Two helices of a small binder have to cover a greasy, partly aromatic patch whose rim carries acidic side chains. The greasy centre calls for carbon-rich side chains that exclude water, while the rim offers charge and hydrogen bonds. How should a binder divide its residues between the two?

The target is a DUF4426 domain-containing protein from Gammaproteobacteria. All structures and outcomes here are computed; nothing has been measured at the bench.

Target sequence: MSKFFLVNLIASIMLFSLPSQAEQKAQLGNYEVHYVAFNSTFIPAEVAKIYGLQRSRYNGLINITVLDSKSANKTPVAVNISGTARNLIGNQKNLEFKEIREGESIYYIAELRHSNEETFRFKLTIDDGKSQQLLEFQQKFYVD

Starting binder sequence: SIEEEKAQLRQEFQRYVRRALSRLEDDGDDDDDDRQQIIARAEYIYQMLLRLLERLEEKEKKQ

Here is the predicted structure of the unmutated complex.
């Protein structure tokens, strides 16, 4: 076996060992919570229409998904989510999360009006009826 | 149509990635880990929205 083939094999193995850990997620109690924010213009028009979401350069979306990390398949969990977004100047907005059920998936989506390069600190309470967990993160939004 | 929206979603994914990578290059601190984070996040959003479109397509076919 040539050295060139062995070097290529090792490089391939290392690529497989680089997991997609770029997802924003947190372990909160017995839950794995995924959080992501993006511009609403990313949403297909039919999806926005059905779920009552506004597509605008000035409207951001926050998606939260809660999974039971103790289950073998990380089963989605229905929860109550409430919380705020506070920008760096101290202006605070209350978030309203809409529940979207899609097959076996449960998504929570909130809308947030923003300016270009505006950064918000999020403080969200995730309540499963038995306990409450706090999720905090920051996200910068762009007007494109 | 749903097929047209799938094509548009793919285009929005590509635009999102291009815009995010361009902003990273403008900051002058562009490395492989930062690029991979942008791509993985965009892929997550794209797959979530694609699944929502596919569910809508399934519902239309069953009605």

On the target, Phe42 is the hub. Pro44, Val47 and Ile50 extend the greasy surface on one side, and Val36, Phe38 and Tyr107 on the other. Glu46, Glu102 and Asp144 supply negative charge. In the starting model, the binder's helix 1 lays Leu9, Glu12, Phe13 and Tyr16 on Phe42, and its Arg23 reaches Asp144. Helix 2 brings Ile45, Met48, Leu49, Leu52, Leu53 and Leu56 to the greasy surface. Each variant below is compared with the parent, meaning the best design so far.

## Trial 1: positions 16, 23, 41 and 51

Q: What does Tyr16Phe/Arg23His/Arg41Lys/Arg51His do, with two replacements on each helix?

A: The predicted effect is negative, so the starting design stays the parent. Phe16 keeps its contact with target Phe42, Lys41 stays on Val36, and His51 keeps the hydrogen bond to Tyr107 while adding contact with Glu102. His23, however, loses both Tyr142 and the salt bridge to Asp144. Losing that charge pairing may contribute, but four replacements came together and none can be singled out.

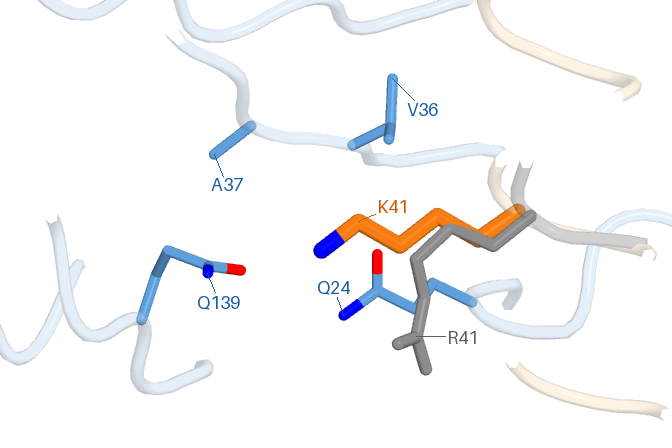
Arg41Lys, with the old side chain in gray, the new one in orange and target residues Gln24, Val36, Ala37 and Gln139 in blue. The close-ups each come from a single predicted structure, whose polar contacts are dashed; the description keeps to bonds found in a majority of the models.

## Trial 2: position 53

Q: Leu53 sits on helix 2. What happens with Leu53Gln alone?

A: The predicted effect is strongly negative, and the parent is unchanged. Leu53 rests on target Pro44 and Val47, two greasy residues. With glutamine, the model no longer places the binder reliably, so there are no new contacts to read. A likely reason is polarity: glutamine's amide gains little from greasy neighbours. As the only replacement, it carries the whole loss.

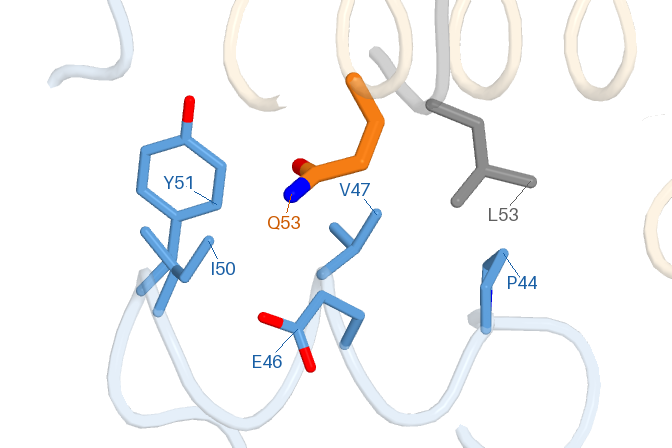
Leu53Gln, with the variant laid onto the earlier design's pose, near target residues Pro44, Glu46, Val47, Ile50 and Tyr51.

## Trial 3: positions 19, 41, 44 and 53

Q: Does Arg19Gln/Arg41Phe/Tyr44Asn/Leu53Met suit the site, given that methionine, unlike glutamine, is greasy?

A: The predicted effect is again strongly negative; the parent stays. Before the change, Arg19 touches target Asp144, Arg41 touches Val36, Tyr44 touches Glu23 and Val36, and Leu53 covers Pro44 and Val47. Afterwards the binding pose is too uncertain to interpret. Asparagine offers less greasy surface than tyrosine, which may hurt beside Val36, but the four replacements cannot be separated.

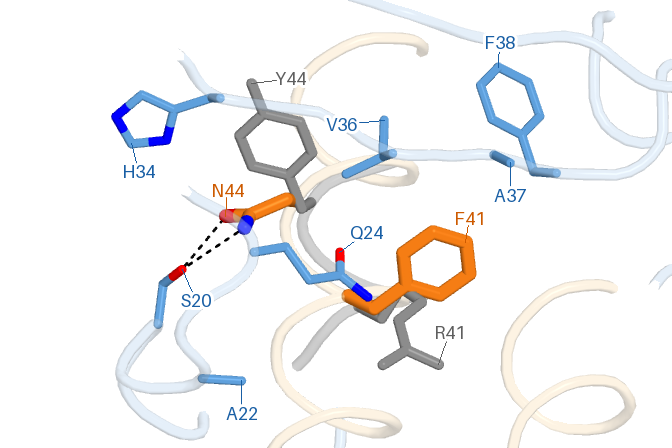
Arg41Phe and Tyr44Asn, near target residues Ser20, Ala22, Gln24, His34, Val36, Ala37 and Phe38.

## Trial 4: positions 9, 48, 52 and 53

Q: What follows from Leu9Arg/Met48Tyr/Leu52Met/Leu53Pro, which touches both helices?

A: This variant has a strongly negative predicted effect and is not carried forward. In the parent, Leu9 covers target Phe42 and Pro44, Met48 meets Phe38, Asn63 and Tyr107, and Leu52 meets Val47, Glu102 and Tyr107. None of these contacts can be traced in the variant, whose placement is unreliable. Putting a charged arginine where leucine met greasy residues is one plausible cause; the data do not isolate it.

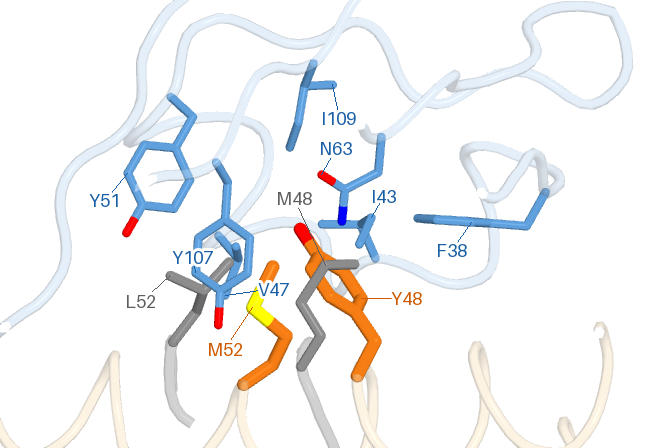
Met48Tyr and Leu52Met, near target residues Phe38, Ile43, Val47, Tyr51, Asn63, Tyr107 and Ile109.

## Trial 5: position 13

Q: Phe13 lies on helix 1. What does Phe13Lys do, trading an aromatic ring for a long, charged chain?

A: The predicted effect is positive, and this variant becomes the parent. Phe13 touches target Phe42, and so does Lys13. Lysine's carbon chain can still lie against an aromatic ring, which may explain why the contact survives. Why the prediction improves is not visible in the contacts.

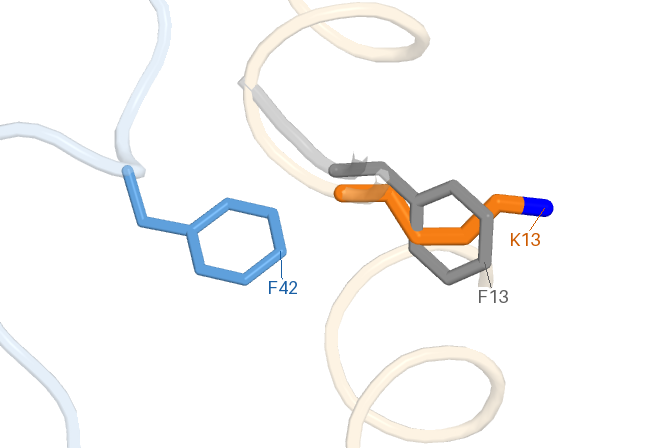
Phe13Lys, near target residue Phe42.

## Trial 6: position 41

Q: Arg41 is on helix 2. What does Arg41Lys do alone, with the positive charge kept?

A: The predicted effect is neutral, so the parent remains. Both side chains touch target Gln24 and Val36. Lys41 adds hydrogen bonds to the backbone of Ala37 and to Gln139, and elsewhere binder Arg55 gains contact with Gly103. The extra bonds bring no predicted gain, perhaps because the two residues share the same charge and similar length.

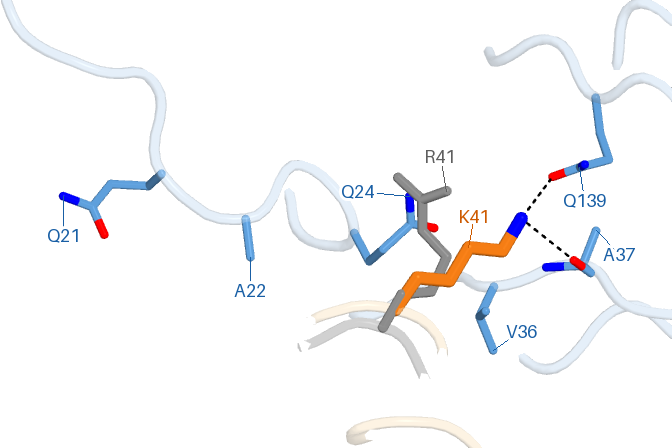
Arg41Lys, near target residues Gln21, Ala22, Gln24, Val36, Ala37 and Gln139.

## Trial 7: position 23

Q: Arg23 sits towards the end of helix 1. How does Arg23His fare by itself?

A: There is essentially no predicted effect, and the parent is kept. Arginine touches target Tyr142 and forms a salt bridge with Asp144; histidine keeps only the Tyr142 contact. The aromatic ring of histidine can plausibly still suit tyrosine, and the lost salt bridge seems to matter little in this prediction.

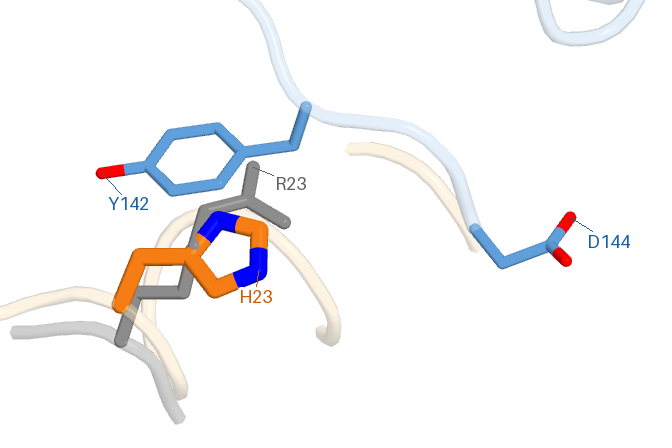
Arg23His, near target residues Tyr142 and Asp144.

## Trial 8: positions 12, 29, 41 and 56

Q: What does Glu12Val/Asp29Leu/Arg41Lys/Leu56Ile do, spread over both helices and the loop between them?

A: The predicted effect is positive, and the variant becomes the new parent. Val12 stays on target Phe42, as Glu12 did, and Ile56 keeps Leu56's contacts with Glu46, Val47 and Ile50. Lys41 gains its bonds to Ala37 and Gln139 again, while residue 29 has no steady target contact before or after. Elsewhere, Ile2 reaches Glu46, Leu52 reaches Tyr51, and the backbone of Gln37 bonds to Gln24. Valine is a better chemical match than glutamate for phenylalanine, which may help, but the credit belongs to the group.

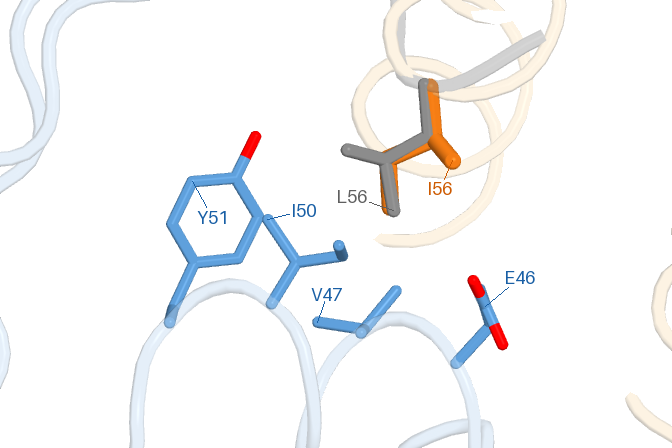
Leu56Ile, near target residues Glu46, Val47, Ile50 and Tyr51.

## Trial 9: positions 9, 13, 42 and 52

Q: Can the interface take Leu9Glu/Lys13Glu/Ala42Arg/Leu52Gln, all charged or polar?

A: The predicted effect is strongly negative; the parent does not change. Leu9 had covered target Phe42 and Pro44, Lys13 had touched Phe42, and Leu52 had met Val47, Tyr51, Glu102 and Tyr107. Ala42 had only a marginal contact with Phe42. The variant has no dependable pose. Swapping two leucines for polar side chains probably weakens the greasy contact, though the share of each replacement is unknown.

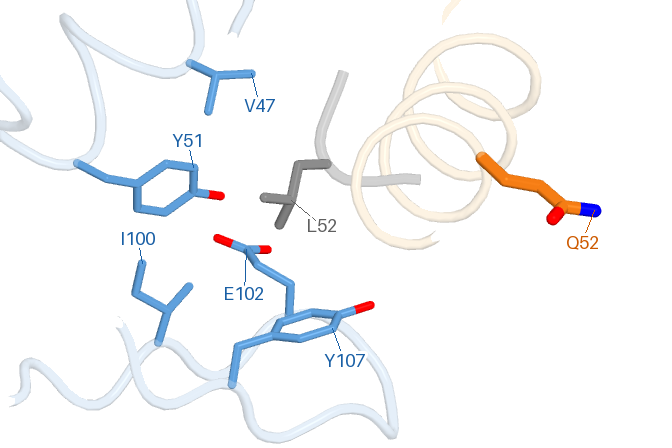
Leu52Gln, with the variant laid onto the earlier design's pose, near target residues Val47, Tyr51, Ile100, Glu102 and Tyr107.

## Trial 10: positions 5, 45 and 56

Q: What does Glu5Arg/Ile45Val/Ile56Ala do, reversing one charge and trimming two greasy side chains?

A: The predicted effect is negative, leaving the parent in place. Arg5 turns a like-charge clash with target Glu46 into a salt bridge, but loses contact with Pro44 and the hydrogen bonds to the backbone of Ala45 and Glu46. Val45 still touches Val36, Phe38 and Phe42, while Ala56 loses Val47. Smaller side chains offer less greasy surface, a possible reason that the better charge pairing does not rescue the group.

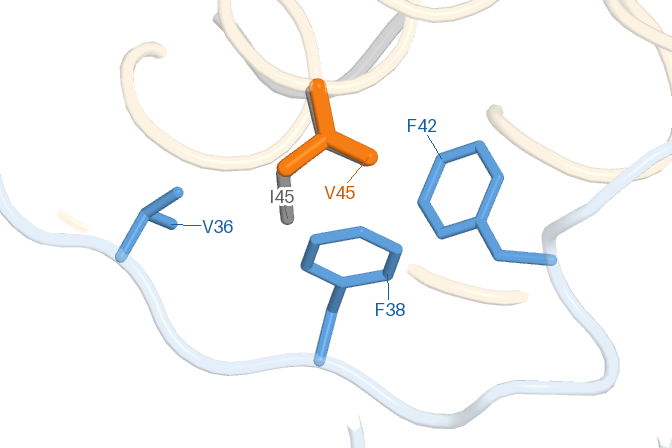
Ile45Val, near target residues Val36, Phe38 and Phe42.

## Trial 11: position 34

Q: Asp34 sits at the start of helix 2. Does Asp34Met matter?

A: The predicted effect is flat, and the parent carries on. Neither side chain makes a steady contact with the target, which fits the result. The model does lose the Gln37 backbone bond to target Gln24 and Lys41's contact with that same residue, without a predicted penalty.

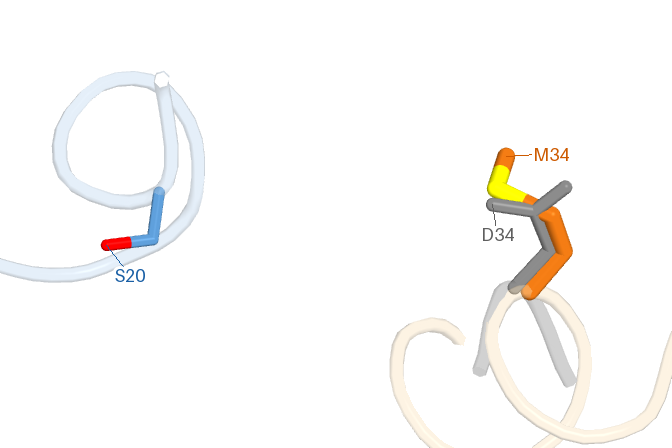
Asp34Met, near target residue Ser20.

## Trial 12: position 16

Q: What does Tyr16Phe do alone, removing only a hydroxyl from helix 1?

A: No real predicted effect appears, so the parent stands. Both rings rest on target Phe42, and keeping an aromatic side chain may be what counts. The contacts of Gln37 and Lys41 with Gln24 disappear here too, again at no predicted cost.

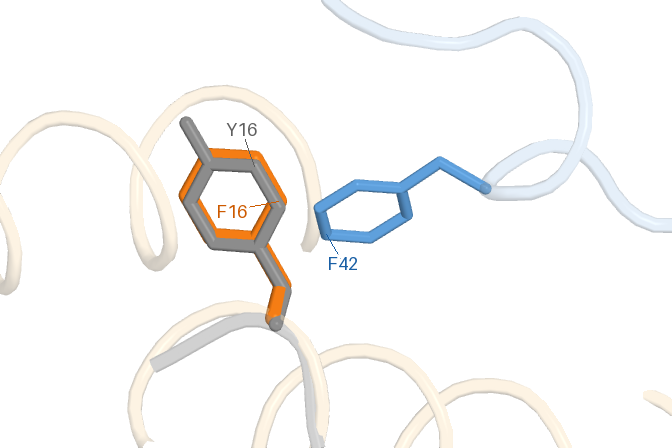
Tyr16Phe, near target residue Phe42.

## Trial 13: positions 16, 42 and 51

Q: Now Tyr16Phe is joined by two replacements on helix 2: Tyr16Phe/Ala42Asn/Arg51His. What changes?

A: The predicted effect is positive, and this variant becomes the parent. Phe16 now touches target Asn39 and Thr41 as well as Phe42. His51 keeps Arg51's hydrogen bond to Tyr107 and adds contact with Glu102 and with the Tyr107 side chain, where its aromatic ring is a reasonable partner. Asn42 stays marginal, and Ile56 gains Tyr51. Since Tyr16Phe alone was neutral, the gain needs Ala42Asn, Arg51His or some combination; which one is unresolved.

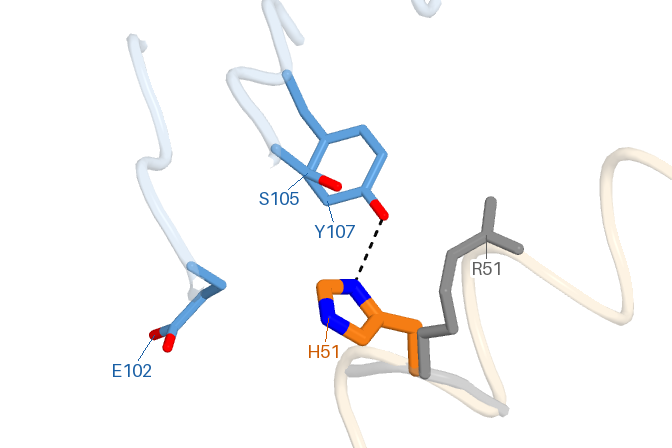
Arg51His, near target residues Glu102, Ser105 and Tyr107.

## Trial 14: positions 5, 19, 23 and 34

Q: What does Glu5Ser/Arg19Leu/Arg23His/Asp34Val do, removing four charged side chains?

A: Overall the predicted effect is neutral, and the parent is retained. Ser5 keeps a hydrogen bond to target Glu46 but loses Pro44; it also removes a like charge. Leu19 still touches Asp144, His23 swaps a salt bridge with Asp144 for a hydrogen bond, and position 34 stays free of steady contact. Binder Asp27 gains a salt bridge with Lys140 and a hydrogen bond to Tyr142. Gains and losses may offset each other.

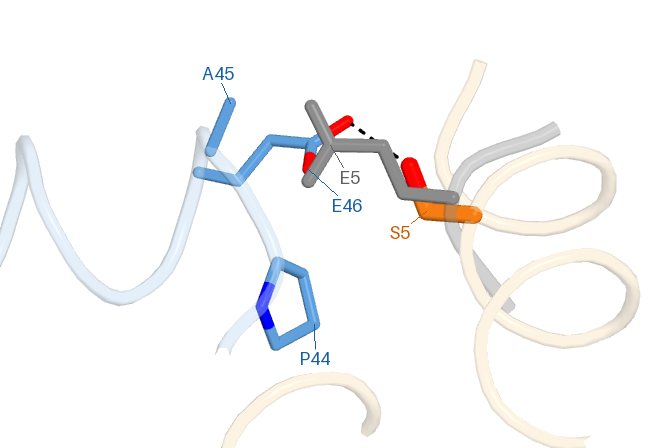
Glu5Ser, near target residues Pro44, Ala45 and Glu46.

## Trial 15: position 23

Q: Does Arg23His alone behave differently in this newer parent?

A: It does not: the predicted effect is neutral once more, and the parent is unchanged. His23 keeps target Tyr142 and makes a hydrogen bond to Asp144 in place of the salt bridge. Histidine's polar ring can plausibly serve both neighbours well enough.

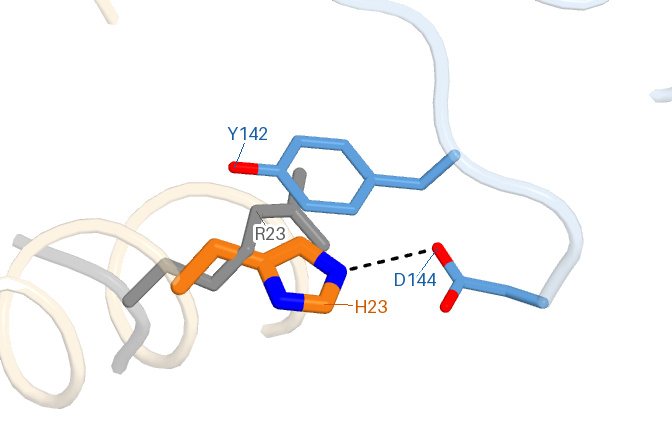
Arg23His, near target residues Tyr142 and Asp144.

## Trial 16: positions 16, 46 and 49

Q: How does Phe16Leu/Tyr46Phe/Leu49Asn fare, with one replacement on helix 1 and two on helix 2?

A: The predicted effect is negative, and the parent is kept. Leu16 holds target Phe42 but loses Asn39 and Thr41. Asn49 keeps Ile43 and Pro44 but loses Phe42. Phe46 and Asn42 both gain contact with Phe42, yet this does not make up the difference. Polar asparagine is a poor match for a greasy surface, a likely but unisolated contributor.

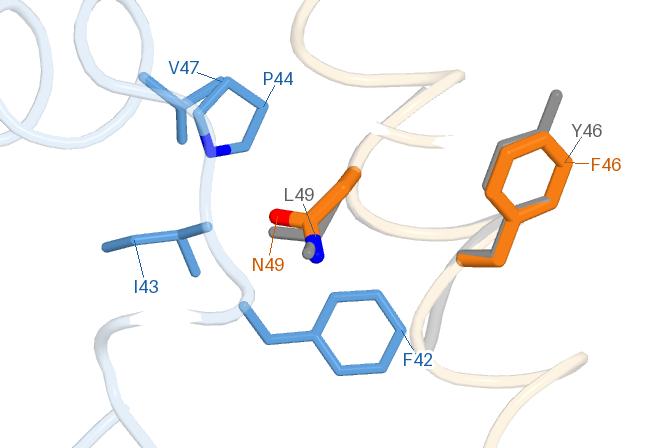
Tyr46Phe and Leu49Asn, near target residues Phe42, Ile43, Pro44 and Val47.

## Trial 17: position 55

Q: Arg55 lies near the end of helix 2. What does Arg55Ala cost?

A: Practically nothing: the predicted effect is neutral, and the parent remains. Arg55 has a salt bridge with target Glu102; Ala55 only touches that residue. Binder Lys59 also pairs with Glu102 in the parent, so the acid may still be answered by a positive charge.

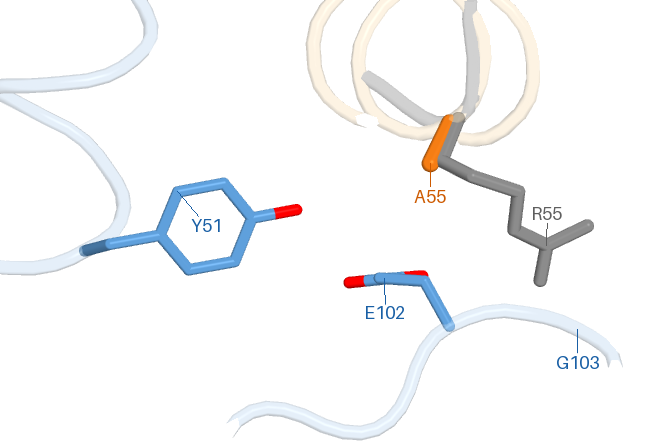
Arg55Ala, near target residues Tyr51, Glu102 and Gly103.

## Trial 18: position 29

Q: Leu29 is in the loop between the helices. What does Leu29Glu do?

A: The predicted effect is nil, and the parent is not replaced. Neither side chain has a steady target contact, so a change from greasy to charged has little to act on.

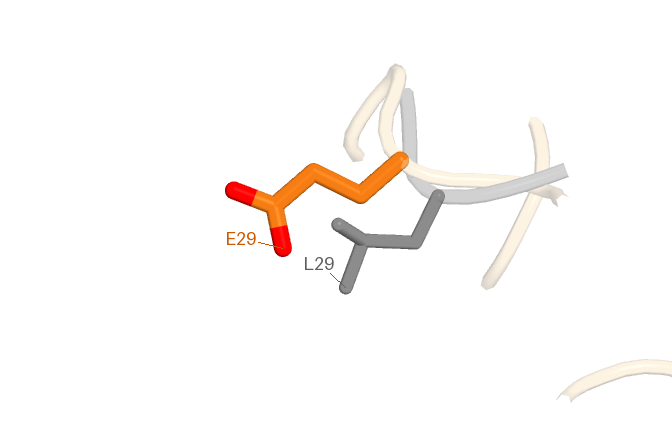
Leu29Glu, with no target residue close enough to be drawn.

## What this target wants from a binder

The best design overall is the variant from trial 13, which also carries the replacements from trials 5 and 8. Its predicted effect relative to the starting design is strongly positive.

Final binder sequence: SIEEEKAQLRQVKQRFVRRALSRLEDDGLDDDDDRQQIIAKNEYIYQMLLHLLERIEEKEKKQ

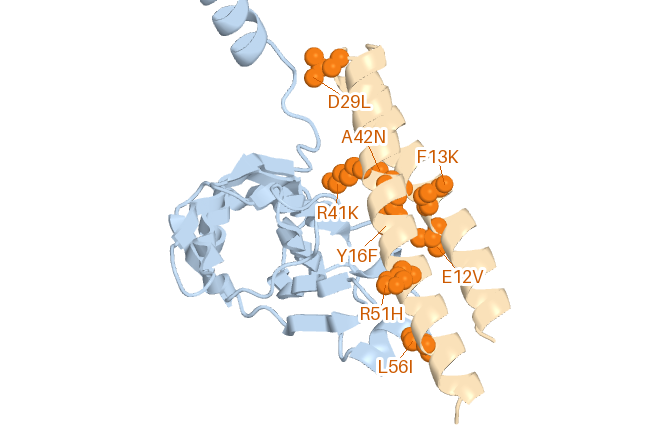
The whole final complex, with the target in pale blue, the binder in pale orange and the side chains that differ from the start as orange spheres.

The predictions favor a greasy helix 2 against the target's Phe42, Pro44 and Val47. Leucine at position 53 has the firmest support: glutamine alone is strongly negative there, and methionine and proline appear only in strongly negative groups. Leucines at 9, 49 and 52, isoleucine at 45 and methionine at 48 are also worth keeping, though their replacements were tested only in groups. At position 56, isoleucine belongs to a positive group and alanine to a negative one.

Helix 1 needs a different balance. Lysine at 13 is favored over phenylalanine on its own. Position 16 accepts tyrosine or phenylalanine, while leucine appears only in a negative group. Valine at 12 came with a positive group, so its own value is uncertain.

Around the rim, the predictions are tolerant. Arginine and lysine are equivalent at 41, as are arginine and histidine at 23, and alanine can stand in for arginine at 55. Histidine at 51 appears in one negative and one positive group, so it depends on its companions or contributes little. Positions 29 and 34 make no steady contact and seem free to vary.

What to avoid, on these predictions, is placing polar or charged side chains where leucines meet the greasy patch, or trimming that surface in the hope that a new salt bridge will compensate. An added hydrogen bond at the rim is no guarantee of a predicted gain.